The target is elicitin.

Target sequence: MKTFAYAAAAAVACLATQTAAYDETTVCPSSETAKLLALAADPYLSSCQTASGYTFVPPSAYPTEAQVLLMCLTSDCYSLISDLLALDPSDCVIDFGTVKINVLELADSFLPNCTALGFSA

Starting nanobody, numbered sequentially along the chain: EVQLLESGGGEVQPGGSLRLSCAASGFTLSSYVMSWYRQAPGKQREWVSTITRTGRTVYAESVKGRFTISRDNAKNTLYLQMSSLRAEDTAVYYCAKHEKRRTRGGIVIYSDAYWGQGTLVTVKP

Folding the sequences together gives this model.
Amino acid sequence: MKTFAYAAAAAVACLATQTAAYDETTVCPSSETAKLLALAADPYLSSCQTASGYTFVPPSAYPTEAQVLLMCLTSDCYSLISDLLALDPSDCVIDFGTVKINVLELADSFLPNCTALGFSA
Amino acid sequence: EVQLLESGGGEVQPGGSLRLSCAASGFTLSSYVMSWYRQAPGKQREWVSTITRTGRTVYAESVKGRFTISRDNAKNTLYLQMSSLRAEDTAVYYCAKHEKRRTRGGIVIYSDAYWGQGTLVTVKP
Repeated sequence: MKTFAYAAAAAVACLATQTAAYDETTVCPSSETAKLLALAADPYLSSCQTASGYTFVPPSAYPTEAQVLLMCLTSDCYSLISDLLALDPSDCVIDFGTVKINVLELADSFLPNCTALGFSA
Repeated sequence: EVQLLESGGGEVQPGGSLRLSCAASGFTLSSYVMSWYRQAPGKQREWVSTITRTGRTVYAESVKGRFTISRDNAKNTLYLQMSSLRAEDTAVYYCAKHEKRRTRGGIVIYSDAYWGQGTLVTVKP
């Protein structure tokens, strides 16, 4: 029994290194960029950007830890990310010149990040 | 009724220290995510620091290493210990309670702040 507990802990650590990776190299087709235009009209965009200080359309970077925290504190940010996921973004990168962003990774990571920070139940 | 009463503001010389207090009533402070915000004259309100329900603390980069957020559950009081104060720290400081909400997906979150009236901190140039 004691050895099984240690083996389980080691297996969890190995599993963390094997979790799904997002594509960091394949450039998205223009149809993926058009999905961000739909987000520009989203009713939650303005309040989420103001509260967090993060610009989604167009972004210049991935959000900082402080910006993620502020998004987690903002109900409209949860609604905005839900709407972004509903656009069914693909696993690819959009090159904004200053940054390459996988929108699926950004959107998928939001709720787990908020949970890890203690802002969701 | 929820109330947040900030105190401890005042004038201080550069490099000085102050401790701000926020006495909470109408709710158990440790059951909520709590923050400090500040607003300098002519500027937008900005986030300073947050303490989670489990006691994890996070700080704005501009105050990291100089300010400490804490709470005293027995007194139902939130604190901001400020040290190495600078002229740019001059602002009205607000205590904030993050409201318990449910997302469209049914997840309980602590978001959107209820604000106190604020306490003025002035760091002389």

Everything said here about structures and binding comes from computational predictions, not from measurements.

The first mutant, with the starting nanobody as the reference, is V58R, in CDR2, where valine rests against target L69. Its predicted binding is weaker than that of the reference. No reliable pose emerges, so the new contacts are unknown, but a long, charged side chain is plausibly a poor partner for leucine.

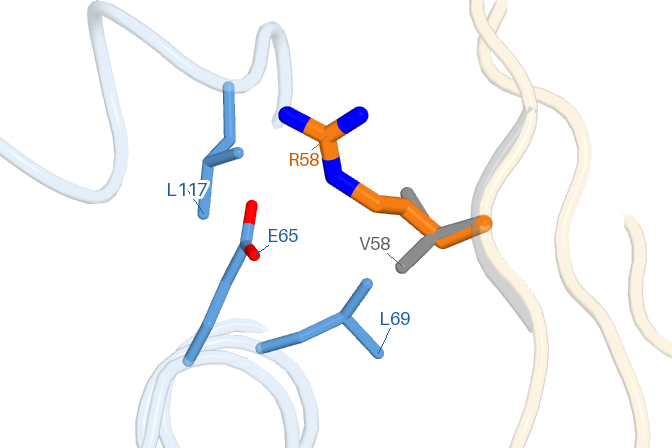
V58R is laid onto the reference pose, with the old side chain gray, the new one orange, and target E65, L69 and L117 blue. Throughout, dashed lines are the polar contacts of just the one model drawn; some don't hold up in repeat predictions, and the text doesn't count them.

V33W replaces a CDR1 valine that touches target F119. This mutant is expected to lose affinity. Its placement on the target is uncertain, and the likely problem is size: tryptophan is hydrophobic too, but its double ring may not fit beside the phenylalanine.

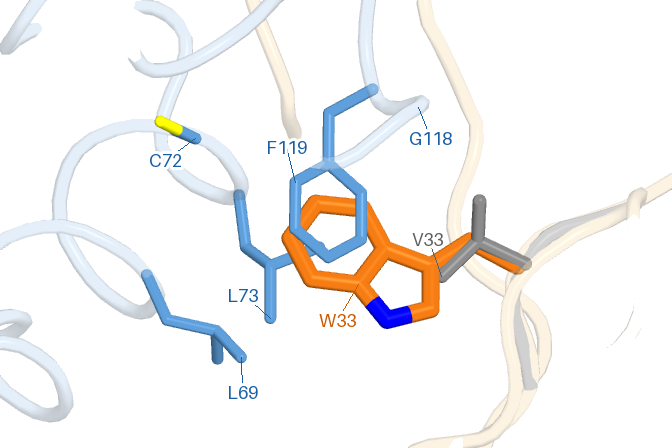
V33W is overlaid on the reference pose near target L69, C72, L73, G118 and F119.

In CDR3, Y110 makes a backbone-to-backbone hydrogen bond with target F119. With Y110M, modelled binding gets worse, and the complex is poorly defined. Methionine has the same backbone groups, so that bond alone doesn't explain the result. Perhaps the tyrosine ring helps position the loop.

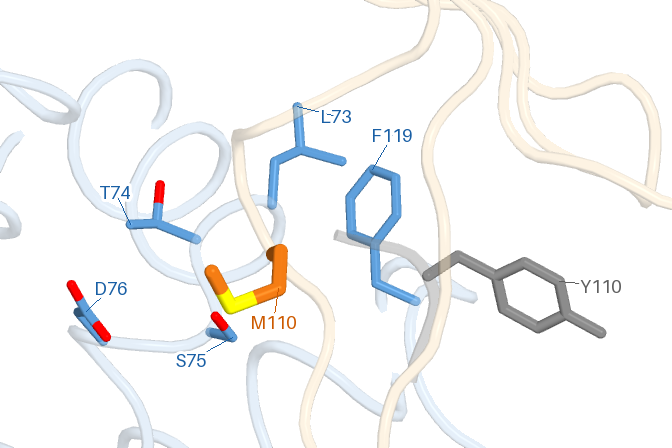
Y110M is set on the reference pose with target L73, T74, S75, D76 and F119.

D112P removes a CDR3 aspartate that hydrogen-bonds to target S75 and, backbone to backbone, to target L73. The predicted effect is unfavorable, with no dependable pose. Proline lacks both the carboxylate and an amide hydrogen, and it restricts the backbone, so it could disrupt these bonds in several ways.

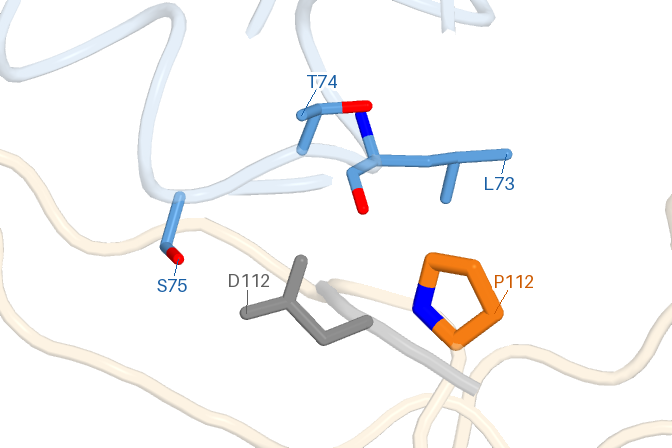
D112P is placed on the reference pose beside target L73, T74 and S75.

T52L/G105S/D112G changes that same aspartate, a CDR2 threonine lying against target F119, and a CDR3 glycine with no lasting target contact. Computed binding is weaker than the reference's, and the new contacts can't be assigned. Losing the aspartate is a reasonable suspect given D112P, but this mutant doesn't separate the substitutions.

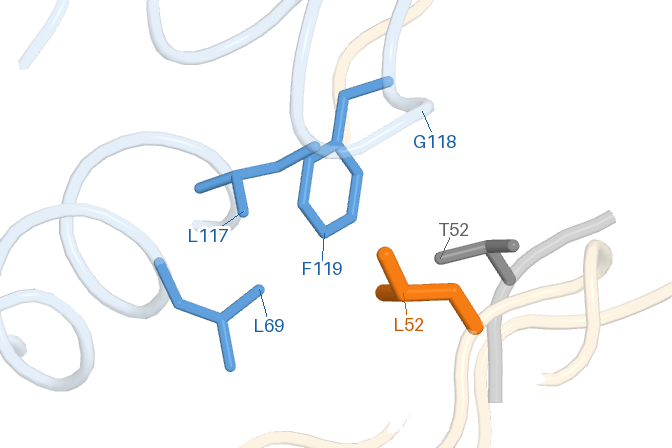
T52L is shown with target L69, L117, G118 and F119.

S111W puts a large aromatic in place of a CDR3 serine that sits against target L73, T74 and S75. The mutant is predicted to keep about the same affinity, so the reference stays. The tryptophan only grazes target L73 and S75, and the pose shifts. Binder T52 gains a hydrogen bond to the target L117 backbone, and binder V58 reaches target E65 and A66. Meanwhile, binder T50 and T52 leave target F119, and binder V108 loses its backbone bond to target A121. The gains and losses may roughly cancel.

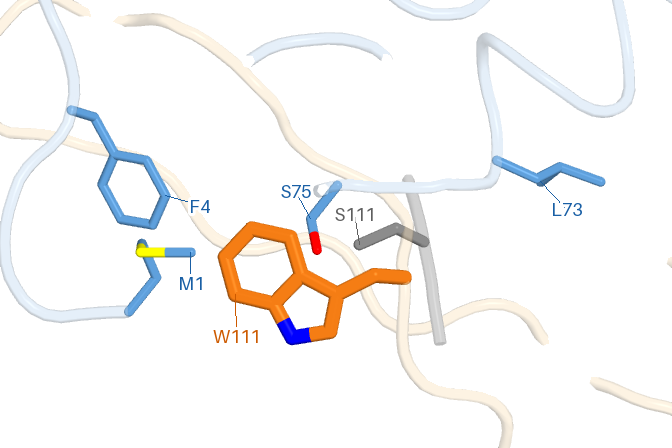
S111W appears with the old binder laid onto the new pose, near target M1, F4, L73 and S75.

T52W enlarges the CDR2 threonine that contacts target F119. Here, predicted binding gets worse. There is no trustworthy pose to inspect, but as with V33W, tryptophan may be too bulky for the space around that target ring.

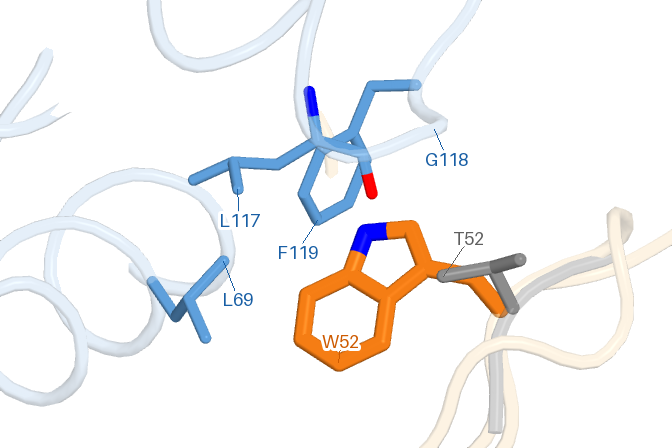
T52W is shown beside target L69, L117, G118 and F119.

Y110R returns to the CDR3 tyrosine whose backbone pairs with target F119. The computed verdict is unfavorable, and the binding geometry is unresolved. Methionine and arginine differ in charge but are both flexible and non-aromatic, which strengthens the case that the ring matters.

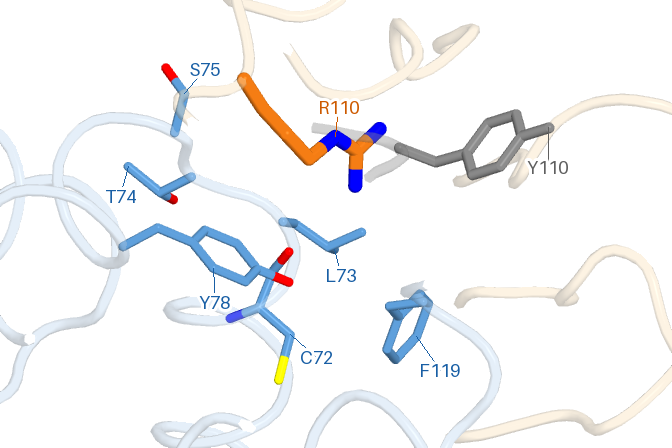
Y110R is laid onto the reference pose among target C72, L73, T74, S75, Y78 and F119.

T50D changes another of the binder's CDR2 threonines that touch target F119. Binding is predicted to be weaker than for the reference, with no clear pose. A carboxylate next to a nonpolar ring would probably give up water without finding a compensating partner.

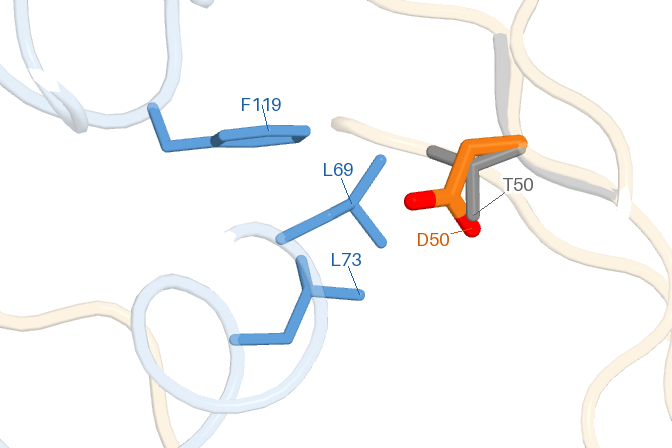
Binder T50D is overlaid on the reference pose with target L69, L73 and F119.

S111Q lengthens the CDR3 serine lying along target L73, T74 and S75. This mutant is expected to lose affinity, and it can't be placed with confidence. Simple crowding is an unconvincing reason, since the larger tryptophan is tolerated, and the contacts leave the difference unexplained.

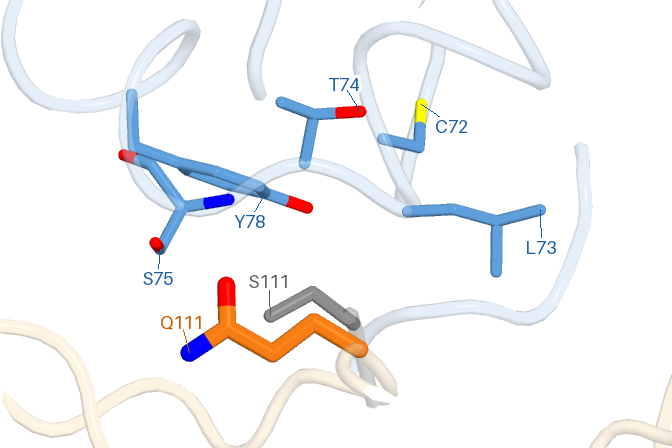
S111Q is shown with target C72, L73, T74, S75 and Y78.

H98N/I109R/S111K alters that serine along with CDR3 residues H98, which touches target L73, and I109, which touches target Y78 and S120. With this combination, modelled binding gets worse and no settled pose appears. Adding positive charges against a largely uncharged patch may be costly, though no single substitution can be blamed.

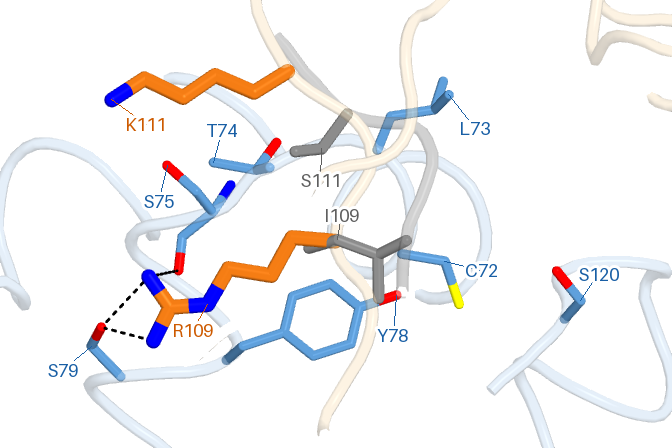
I109R and S111K are drawn with target C72, L73, T74, S75, Y78, S79 and S120.

T103E replaces a CDR3 threonine that leans on target Y78. The predicted effect is favorable, and this mutant becomes the reference. The glutamate itself has no steady contact with the target, but the pose shifts. Binder T52 gains a hydrogen bond to the target L117 backbone, and binder V58 adds target E65 and A66. Binder T50 leaves target F119, binder I109 leaves target S120, and binder V108 loses its backbone bond to target A121. The benefit may be indirect, through the loop's conformation. S111W trades similar contacts without improving, so these changes don't fully explain it.

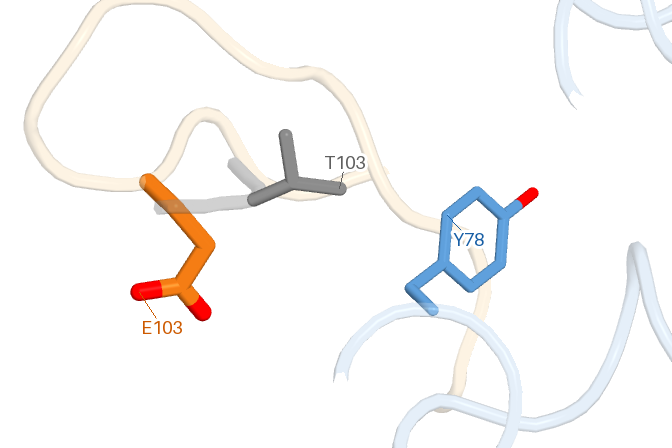
T103E is shown with target Y78.

On the T103E background, V58L/Y59P/Y110K changes both CDR2 and CDR3. In this reference, V58 contacts target E65, A66 and L69, and Y59 brushes target A66. Binder Y110 lies against target L73 and F119 and hydrogen-bonds to target S120. Predicted binding is far weaker than that of the reference, with no reliable pose. Losing the ring at 110 fits the earlier results there, but proline could also distort the CDR2 strand, and the leucine's effect is unknown.

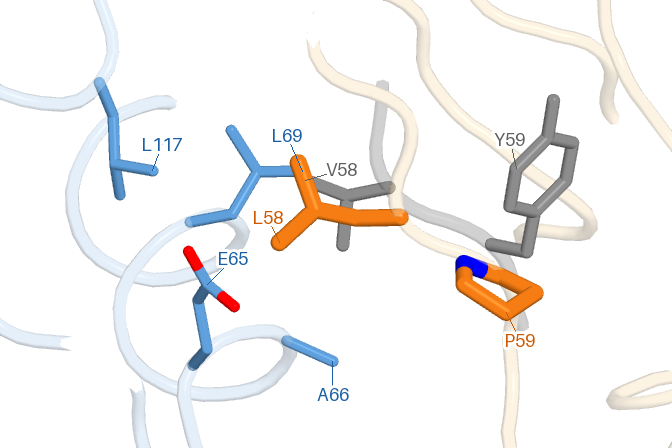
V58L and Y59P are drawn with target E65, A66, L69 and L117.

V33I adds a carbon to the CDR1 valine that meets target F119. The mutant is predicted to gain affinity, making V33I/T103E the reference. Isoleucine keeps the contact with F119, while binder T52 loses its hydrogen bond to the target L117 backbone. A slightly larger aliphatic group probably fills the space better, where tryptophan overshoots.

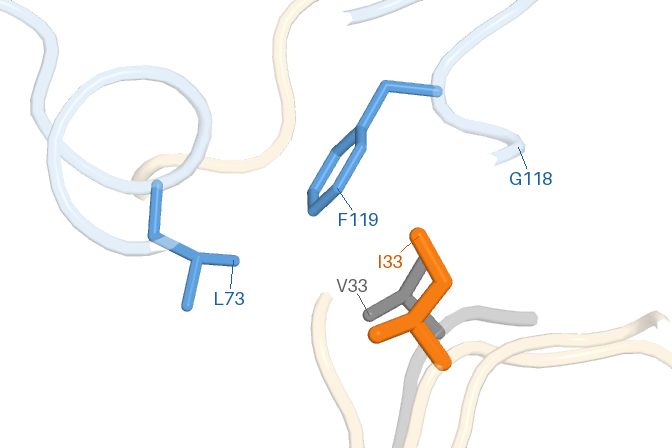
V33I is shown beside target L73, G118 and F119.

T52L/K100F/S111G is made on V33I/T103E, where T52 in CDR2 touches target L117. In CDR3, K100 skims target S120 and A121, and S111 rests on target T74 and S75. With these substitutions, computed binding gets better, and the mutant becomes the reference. L52 contacts target L117 and F119, F100 lies against target A121, and G111 only lightly meets target L73, T74 and S75.

Elsewhere, binder R53 gains a hydrogen bond to the target S120 backbone, binder V108 settles against that same serine, and binder Y110 pairs backbones with target S75. Binder W47, R56 and V58 lose contact with target A66, L117 and E65, respectively. Leucine and phenylalanine may improve nonpolar packing while glycine lets the loop adjust, but none can be credited alone. T52L also occurs in the unfavorable T52L/G105S/D112G, so it doesn't guarantee a gain.

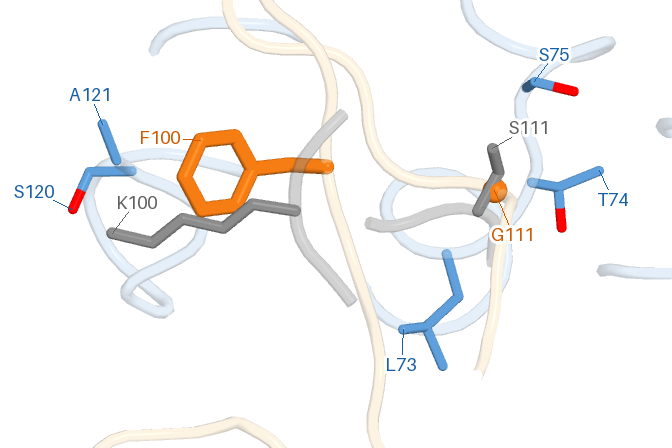
S111G and K100F are drawn with target L73, T74, S75, S120 and A121.

The best design overall is V33I/T52L/K100F/T103E/S111G. It is predicted to bind far better than the starting nanobody, and its interface is modelled with confidence.

Final sequence: EVQLLESGGGEVQPGGSLRLSCAASGFTLSSYIMSWYRQAPGKQREWVSTILRTGRTVYAESVKGRFTISRDNAKNTLYLQMSSLRAEDTAVYYCAKHEFRRERGGIVIYGDAYWGQGTLVTVKP

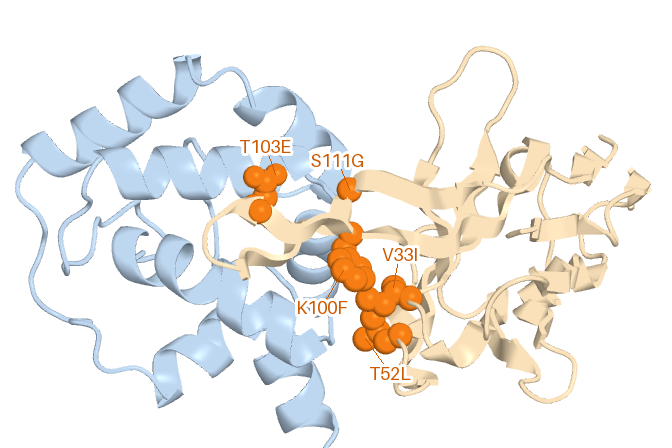
The whole final complex shows the target in pale blue and the binder in pale orange, with the substituted side chains as orange spheres.

For this target, the predictions favor medium-sized aliphatic side chains around target F119: isoleucine at binder position 33 and, with less direct support, leucine at 52. Binder Y110 meets the same ring and hydrogen-bonds to the backbones of target S75 and S120, and every mutant lacking it fares worse. On the neighboring target helix, framework W47 covers L69 and L70, binder T50 and V58 also meet L69, and binder H98 meets L73.

At the target's C-terminus, the favored design places nonpolar binder residues F100 and V108 against target A121, while binder R53 hydrogen-bonds to target G118 and S120. Binder I109 covers target S75 and Y78, and binder R56 forms a salt bridge with target E65. Glutamate is favored at binder 103 despite having no steady contact, whereas F100 and G111 are supported only in combination with L52.

On the binder, the predictions argue against tryptophan at 33 or 52, aspartate at 50, arginine at 58 and glutamine at 111. They favor keeping Y110 and D112, enlarging the side chains around target F119 only modestly, and keeping new charges off the target's nonpolar surface.